# Study Guide: An Antibody Fv Against an S1-like Domain

The target is an S1-like domain-containing RNA-binding protein from Pseudomonas; the sequence may be one domain of it. Every structure and binding outcome below is computed by a structure prediction model, and none is measured in a laboratory.

Target sequence: MALVGRYNSLQIVKHTDFGLYLDGGADGEILLPNRYIPKDEPTEVEDWLNVFVYLDSEDKLIATTEKSKLQVGEFASLKVKD

The binder is an antibody Fv with one heavy and one light chain. Residues are numbered sequentially along each chain, not by an antibody scheme.

Starting design: VH: EVQLVESGGGLVQPGGSLRLSCAASGFTDNNGFIHWVRQAPGKGLEWVAYISLDGVYTDYADSVKGRFTISADTSKNTAYLQMNSLRAEDTAVYYCSRRLTDRYTNQREEYWGQGTLVTVSS VL: DIQMTQSPSSLSASVGDRVTITCRASQAIGTRLAWYQQKPGKAPKLLIYAASRLQSGVPSRFSGSGSGTDFTLTISSLQPEDFATYYCQSHDGLYTFGQGTKVEIK

Folding the sequences together gives this model.
């Protein structure tokens, strides 16, 4: 289960033309778009990435490796998602 | 003392079926993938399929799609390879392997079984 | 499926020689490439993953390089235990092996 609004260590389970899918456990697959795929780390199926997980405009879980102000604001928006 | 043990190999006629098992023991977590890799006598290695240990993520080589089905029993730490519509070119030693990848460092451990022979012959 | 082509298919070398084996992918795979060693009657052993990362317990005389479609395995100083068959394998979605390179004693 991924913690929304936090960085999570998630396992890569699929490669697609759109990016990598990460294992969100009970939340299902979580997309890491191509633009966020790190170039200096292994990114094969079974590898782990530290990713920030958030909801897109369609309320679907999505991941980013971006280190910007999302990291700065992450604790202010903690809540249990149901 | 991590171990992988393949079983279920044998002699089968073309068009027949066989189920291989890959039993894993000594692992402390349930993440990772089991792969099947085969090697025909005197030939190179050929990847066949993989499955995640929770049974959710699978993929197959084109040469076996539609004929082979991989599955897992998470409670037994065992993966299965159901092989249907067998052909002479499926004759090989079948290995299973498991990768353990550390969640934080991505350091890998890789384990292989001893192999089980499948012979498809009239 | 991705095609993986190794060169040479076999080579002869002496202990102490520098050995170079190449692998070409039919399409770009980034650095998602592994190298394996196999001795007769044994399961393969992982040497290199992610094109250039040395697996734990593998001697530092082994190294890998390359990205995209062209990859190289190098043994800087061949040892008696290195006579084996070497395989590259794509780790980019599908796990296709190259045909192998047999390294023999001269």

In the starting model, the heavy chain covers most of the site. Phe33 and Tyr57 rest against the target's Val13, while Arg99 and Arg108 form salt bridges within an acidic patch made of the target's Glu44, Glu46 and Asp47. Arg103 reaches the target's Ser9 and Trp48. The light chain holds the neighbouring loop, with Arg32 at Thr43 and Glu44, and Ala50 and Arg53 at Pro42. One awkward spot is heavy Asp54, which lies near the target's Asp23, another negative charge.

Each trial alters the template, meaning the best design so far. A variant replaces the template only if it is predicted to bind better.

1. **Problem:** Heavy Asn31, in CDR-H1, lies against the target's Trp48. In the computational model, does N31Y tighten or loosen the complex with the target?

Solution: Neither; the modelled complex is about as strong as before, and the template stays. Tyr31 keeps the contact with Trp48 and adds no other. The larger aromatic ring probably finds little new surface to use here.

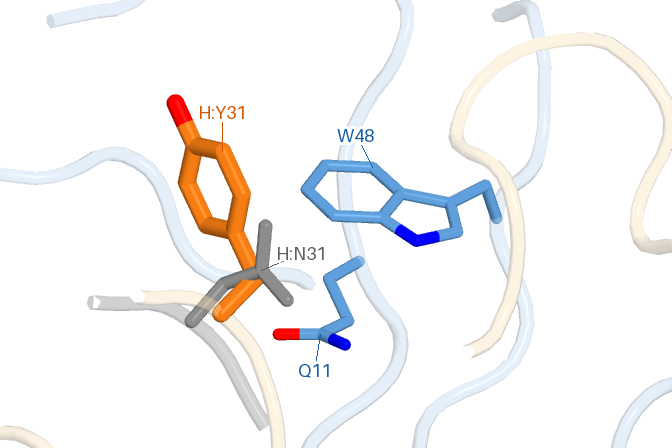
Close-up of heavy N31Y, with the old side chain in gray, the new one in orange and the target's Gln11 and Trp48 in blue. Throughout, dashed lines are the polar contacts of just the one model drawn; the discussion ignores those that don't recur across predictions.

2. Problem: Three heavy-chain substitutions are made together: Y50V and Y57H in CDR-H2, and R103S in CDR-H3. Classify their combined effect on interface affinity: enhancing, neutral, or detrimental?

Solution: Detrimental, by prediction; the template stays. Tyr57 had lain against the target's Val13 and Glu29, but His57 only grazes Val13. Ser103 still touches Trp48 yet loses Arg103's hydrogen bonds to Ser9. Val50 gives up a slight contact with Val13 and Val45. Smaller side chains probably leave the surface less well covered, though the trial cannot say which loss matters most.

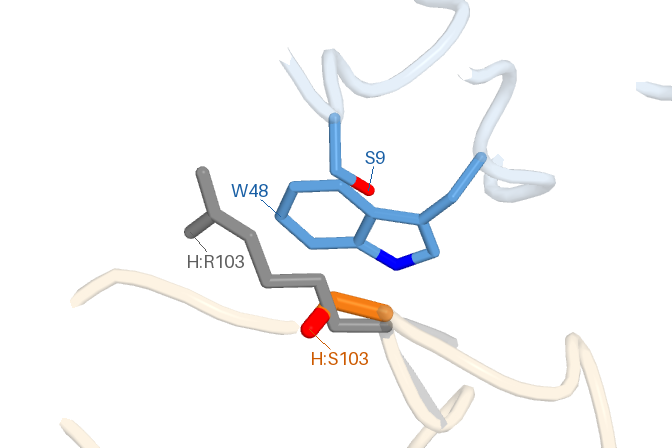
Close-up of heavy R103S with the target's Ser9 and Trp48.

3. Problem: Light His91, in CDR-L3, sits against the target's Glu44 and hydrogen-bonds to it. What verdict would you give H91K for binding the target?

Solution: Favourable; predicted binding goes up, and this variant becomes the template. Lys91 stays against Glu44 but loses the hydrogen bond. A likely reason for the gain is lysine's positive charge beside an acidic residue. Elsewhere, heavy Arg99 adds a salt bridge to Asp47.

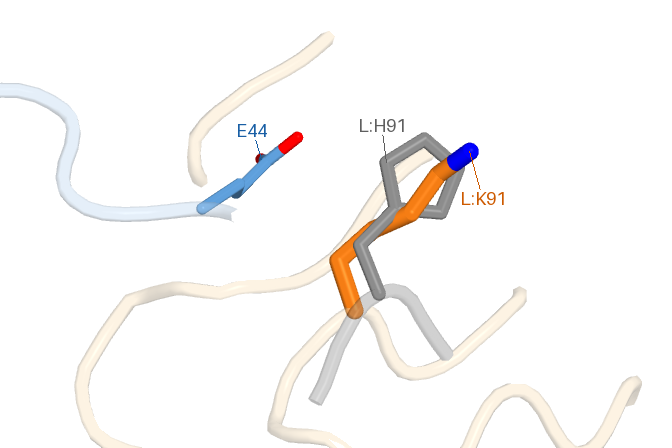
Close-up of light H91K with the target's Glu44.

4. Problem: Heavy Y57T (CDR-H2) and N106G (CDR-H3) are combined with light R53L (CDR-L2). Is predicted binding to the target diminished in this variant?

Solution: Yes, diminished; the template stays. Thr57 keeps Val13 but loses Glu29. Gly106, with no side chain, loses Asn106's contact with Trp48 and its hydrogen bond to that residue's backbone. Leu53 only skims Pro42 and no longer bonds to the backbone of Asp40. The shared theme is probably lost reach and polarity, but the three effects cannot be separated.

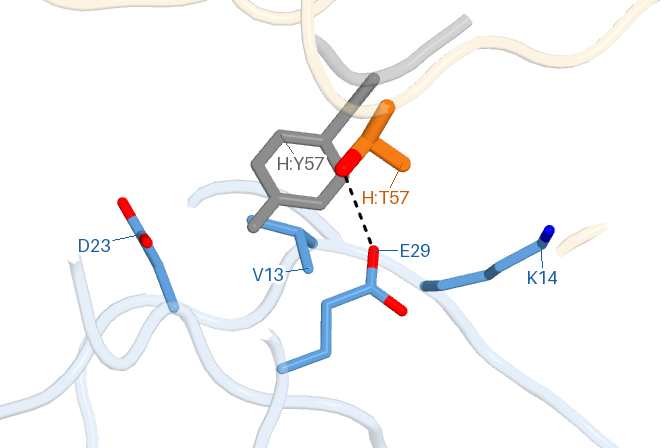
Close-up of heavy Y57T with the target's Val13, Lys14, Asp23 and Glu29.

5. Problem: Heavy G32D (CDR-H1), R99M and Y104H (both CDR-H3) are combined with light R32E (CDR-L1). In the computational model, do they tighten or loosen the complex with the target?

Solution: They loosen it greatly, and the template stays. The model no longer places the variant reliably, so its new contacts cannot be read. In the template, heavy Arg99 bridges Glu44, Glu46 and Asp47, while light Arg32 holds Thr43 and lies against Glu44. Removing two positive charges and adding two negative ones beside an acidic patch probably favours repulsion.

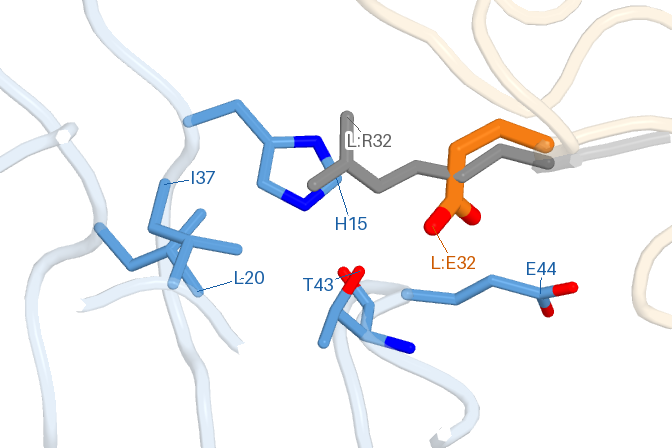
Close-up of light R32E, with the variant laid onto the earlier design's pose, and the target's His15, Leu20, Ile37, Thr43 and Glu44.

6. Problem: Heavy F33W (CDR-H1), R103P and E109Q (both CDR-H3) are combined with light K91S (CDR-L3). Classify their effect on interface affinity: enhancing, neutral, or detrimental?

Solution: Detrimental, by prediction; the template stays. Trp33 spreads further than Phe33, adding Gln11 and Val13 to Val45 and Glu46. Against that, Pro103 loses the side-chain hydrogen bond to Ser9's backbone, and Ser91 trades lysine's charge for a hydrogen bond to Glu44. Position 109 touches nothing either way. The lost positive charges may outweigh the wider aromatic contact, but the mixture leaves this open.

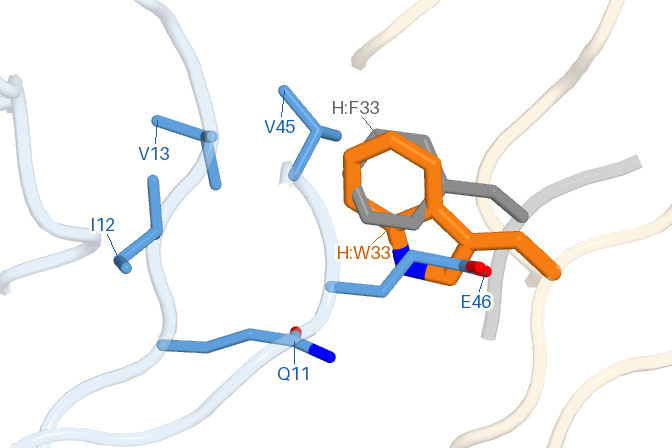
Close-up of heavy F33W with the target's Gln11, Ile12, Val13, Val45 and Glu46.

7. Problem: Four heavy-chain substitutions are combined: Y50K in CDR-H2, and R99K, R103H and R108K in CDR-H3. What verdict would you give them for binding the target?

Solution: Unfavourable; predicted binding goes down, and the template stays. Lys108 keeps salt bridges to Glu44 and Asp47 and gains one to Glu46. Lys99, however, loses all of Arg99's salt bridges and only brushes Glu46. His103 keeps a hydrogen bond to Ser9 and its contact with Trp48. Lysine has the same charge as arginine but a different shape, so the two are probably not interchangeable at position 99.

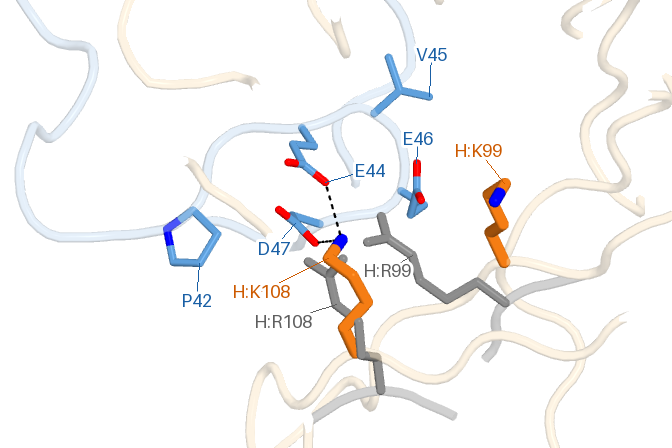
Close-up of heavy R108K and R99K with the target's Pro42, Glu44, Val45, Glu46 and Asp47.

8. Problem: Heavy V56R (CDR-H2) and R103P (CDR-H3) are combined with light K91S and D92G (both CDR-L3). Is predicted binding to the target diminished in this variant?

Solution: Yes, and by a large margin; the template stays. Arg56 does gain a salt bridge to Asp23. Pro103 keeps Trp48 but loses every hydrogen bond to Ser9, and Ser91 gives up lysine's charge beside Glu44. Gly92, like Asp92, just grazes His15. One new charge pair evidently does not rescue the set, and the contacts do not fully explain so large a drop.

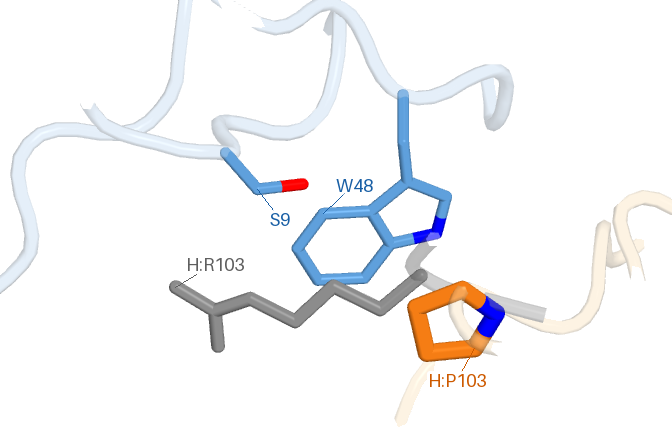
Close-up of heavy R103P in this variant, with the target's Ser9 and Trp48.

9. Problem: Heavy V56R (CDR-H2), R103P and E109Q (both CDR-H3) are combined with light K91A (CDR-L3). In the computational model, do they tighten or loosen the complex with the target?

Solution: They loosen it, and the template stays. Arg56 again bridges Asp23, and Pro103 keeps a backbone hydrogen bond to Ser9. Ala91 still touches Glu44 but carries no charge, and heavy Arg99 loses its salt bridges to Glu44 and Glu46. Weaker charge pairing with the acidic patch is a plausible reason, not an isolated one.

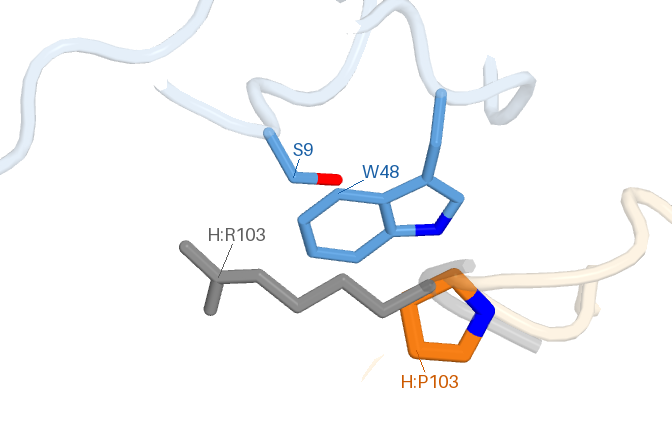
Close-up of heavy R103P alongside this trial's other substitutions, with the target's Ser9 and Trp48.

10. Problem: Heavy Tyr104, in CDR-H3, rests on the target's Ser9. Classify the effect of Y104F on interface affinity: enhancing, neutral, or detrimental?

Solution: Neutral, by prediction; the template stays. Phe104 keeps the contact with Ser9. Phenylalanine is tyrosine without its hydroxyl, so that group probably contributes little here.

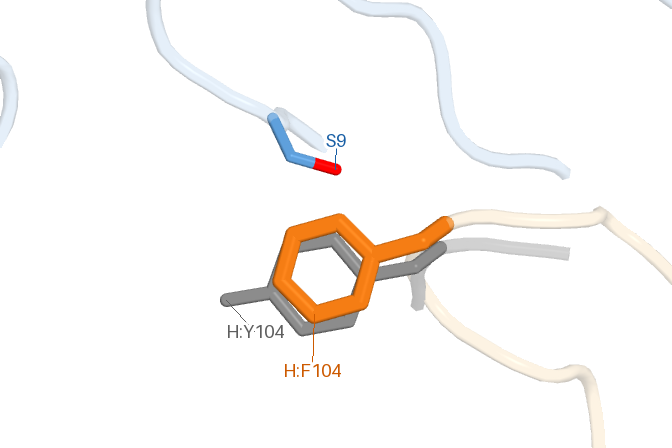
Close-up of heavy Y104F with the target's Ser9.

11. Problem: Heavy Asp102, in CDR-H3, makes only glancing contact with the target's Trp48. What verdict would you give D102N for binding the target?

Solution: Neutral; predicted binding is flat, and the template stays. Asn102 touches Trp48 just as lightly. Removing a negative charge probably matters little where the side chain hardly engages the target.

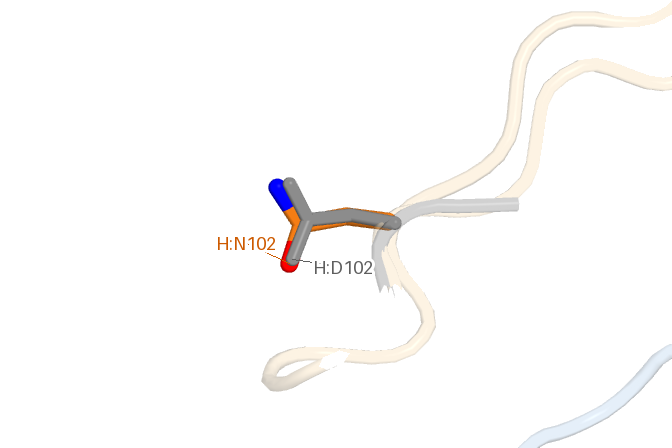
Close-up of heavy D102N, where no target residue is close enough to be drawn.

12. Problem: Light Arg53, in CDR-L2, lies against the target's Pro42 and hydrogen-bonds to the backbone of Asp40. Is predicted binding to the target diminished in the R53G variant?

Solution: Yes, diminished; the template stays. Gly53 has no side chain and makes no steady contact with the target. Because this substitution stands alone, the predicted loss can be assigned to it. The missing arginine contacts are the likely cause, although some heavy-chain contacts shift too.

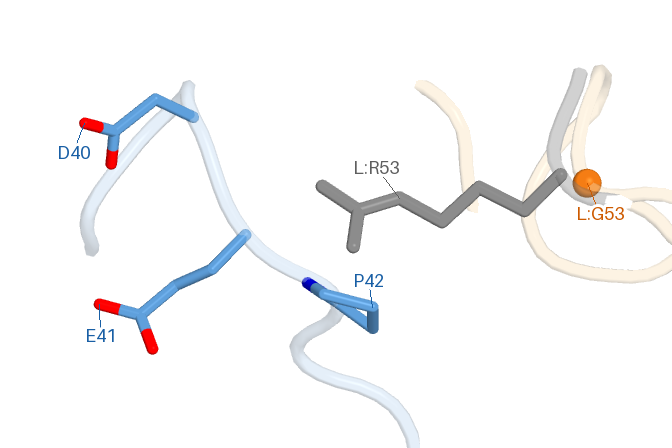
Close-up of light R53G with the target's Asp40, Glu41 and Pro42.

13. Problem: Heavy F33W (CDR-H1), V56K (CDR-H2) and R103V (CDR-H3) are combined with light D92Q (CDR-L3). In the computational model, do they tighten or loosen the complex with the target?

Solution: They tighten it, and this variant becomes the template. Trp33 again adds Gln11 and Val13, and Lys56 forms a salt bridge to Asp23 where Val56 had no contact. Val103 keeps Trp48 but loses the hydrogen bonds to Ser9. Gln92 still only grazes His15. The broader aromatic contact and new charge pair may together outweigh the loss at Ser9, but no single substitution earns the credit.

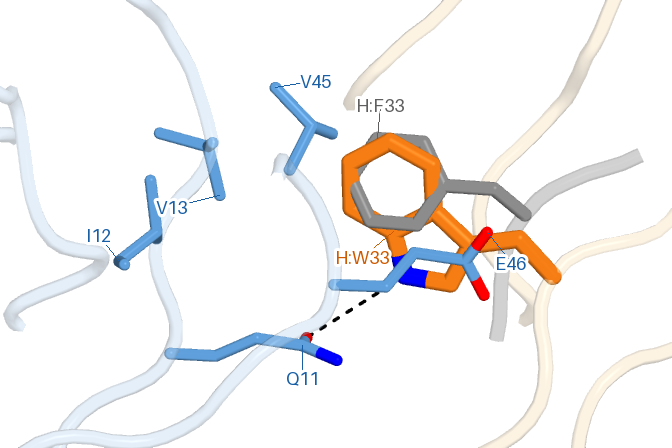
Close-up of heavy F33W in this combination, with the target's Gln11, Ile12, Val13, Val45 and Glu46.

14. Problem: Heavy T101H and E109T (both CDR-H3) are combined with light L94K (CDR-L3). Classify their effect on interface affinity: enhancing, neutral, or detrimental?

Solution: Neutral, by prediction; the template stays. Thr101 had touched Trp48, whereas His101 settles on nothing in this model. Positions 109 and 94 make no steady contact before or after. Heavy Asn31 regains Trp48 while Asn106 loses Pro42 and Asp47, so small gains and losses may cancel.

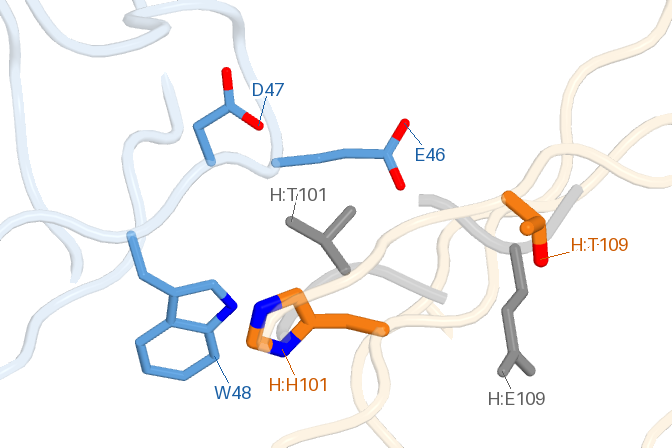
Close-up of heavy T101H and E109T with the target's Glu46, Asp47 and Trp48.

15. Problem: Heavy L53V (CDR-H2) and T101H (CDR-H3) are combined with light G30I (CDR-L1). What verdict would you give them for binding the target?

Solution: Favourable; predicted binding goes up, and this variant becomes the template. Here His101 does engage, hydrogen-bonding to Glu46 and Asp47, while its backbone bonds to Trp48. Heavy 53 and light 30 touch nothing before or after. The polar histidine probably helps by meeting the acidic patch, but trial 14 shows that it does not always do so.

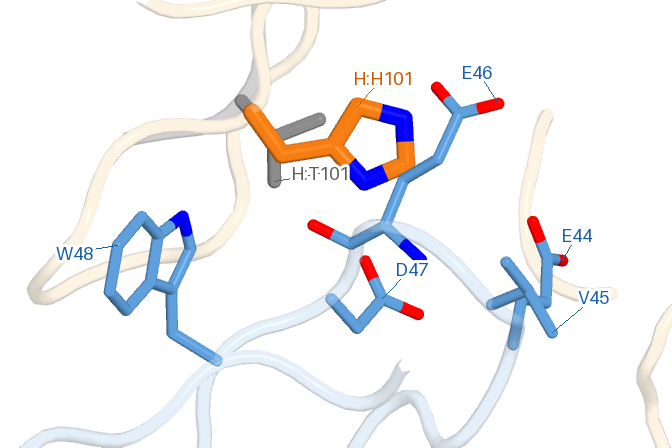
Close-up of heavy T101H in this combination, with the target's Glu44, Val45, Glu46, Asp47 and Trp48.

16. Problem: Heavy K56R (CDR-H2), H101T and V103P (both CDR-H3) are combined with light K91S (CDR-L3). Is predicted binding to the target diminished in this variant?

Solution: Yes, diminished; the template stays. Arg56 keeps the salt bridge to Asp23, and Pro103 gains a backbone hydrogen bond to Ser9. Thr101, though, loses histidine's bonds to Glu46 and Asp47, and Ser91 loses lysine's charge beside Glu44. Weaker pairing with the acidic residues is the likely theme, with the blame shared.

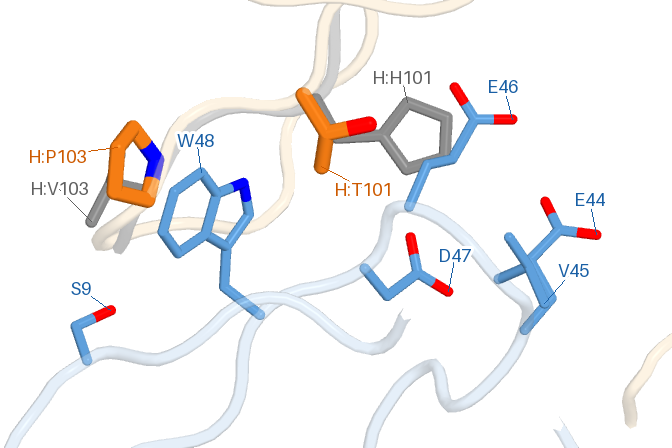
Close-up of heavy H101T and V103P with the target's Ser9, Glu44, Val45, Glu46, Asp47 and Trp48.

17. Problem: Heavy V103F and N106D (both CDR-H3) are combined with light T31R (CDR-L1) and Y95P (CDR-L3). In the computational model, do they tighten or loosen the complex with the target?

Solution: They loosen it, and the template stays. Phe103 still lies on Trp48, but Asp106 loses Asn106's contacts with Pro42, Asp47 and the backbone of Trp48. A negative charge near Asp47 is probably unwelcome. Arg31 only brushes Lys39, Pro95 touches nothing, and His101 loses its contacts with Glu46, so other changes may contribute.

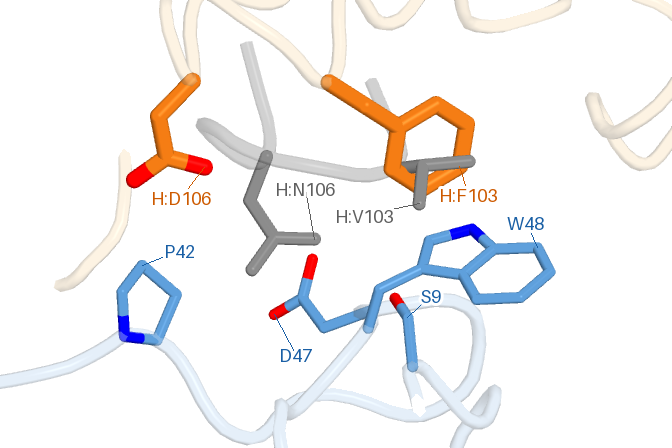
Close-up of heavy V103F and N106D with the target's Ser9, Pro42, Asp47 and Trp48.

The best design overall is the template set in trial 15, predicted to bind far better than the starting design. It carries heavy F33W, L53V, V56K, T101H and R103V, and light G30I, H91K and D92Q.

Final design: VH: EVQLVESGGGLVQPGGSLRLSCAASGFTDNNGWIHWVRQAPGKGLEWVAYISVDGKYTDYADSVKGRFTISADTSKNTAYLQMNSLRAEDTAVYYCSRRLHDVYTNQREEYWGQGTLVTVSS VL: DIQMTQSPSSLSASVGDRVTITCRASQAIITRLAWYQQKPGKAPKLLIYAASRLQSGVPSRFSGSGSGTDFTLTISSLQPEDFATYYCQSKQGLYTFGQGTKVEIK

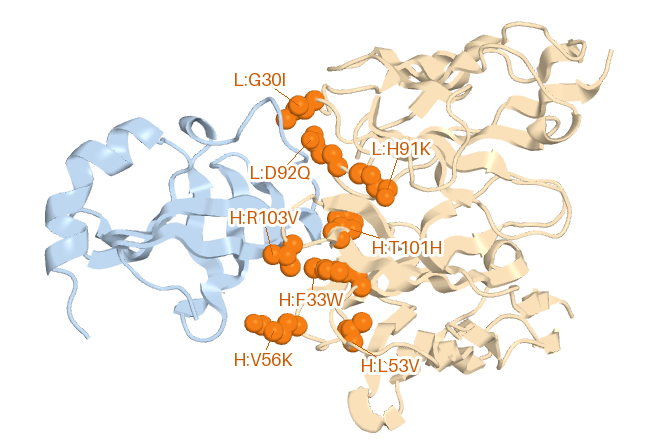
The whole final complex, with the target in pale blue, the binder in pale orange and the side chains that differ from the start shown as orange spheres.

**What this target wants from a binder**

The predictions favour positive or hydrogen-bonding side chains around the target's acidic patch. The clearest evidence comes from single substitutions on the light chain: lysine at 91 improves on histidine, and arginine at 53 is better kept than cut to glycine. Serine or alanine at 91 appears only in weaker variants, always with other changes. Light Arg32 is also worth keeping, though its replacement was tested only in a group.

On the heavy chain, position 33 suits a broad aromatic. Tryptophan reaches more of the target than phenylalanine, yet it appears in both a weaker and a stronger combination. Lysine at 56 pairs with Asp23; arginine does too, but only in combinations that fall short. Histidine at 101 helps when it reaches Glu46 and Asp47. Tyr57, Asn106 and Arg108 hold useful contacts, and every variant that changes them is weaker, always in company. Arg99 follows the same pattern, but it is not among the main contacts of the final model, so its importance is less certain.

Position 103 needs care. Valine, resting on Trp48, belongs to the best design even without arginine's bonds to Ser9, while proline appears only in weaker sets. Heavy positions 31, 102 and 104 tolerate the single substitutions tried.

What to avoid, as far as the predictions go, is added negative charge facing Glu44, Glu46 and Asp47, and small side chains where a long one makes contact. Heavy Asp54, still near Asp23 in the final model, is an untested place to look next.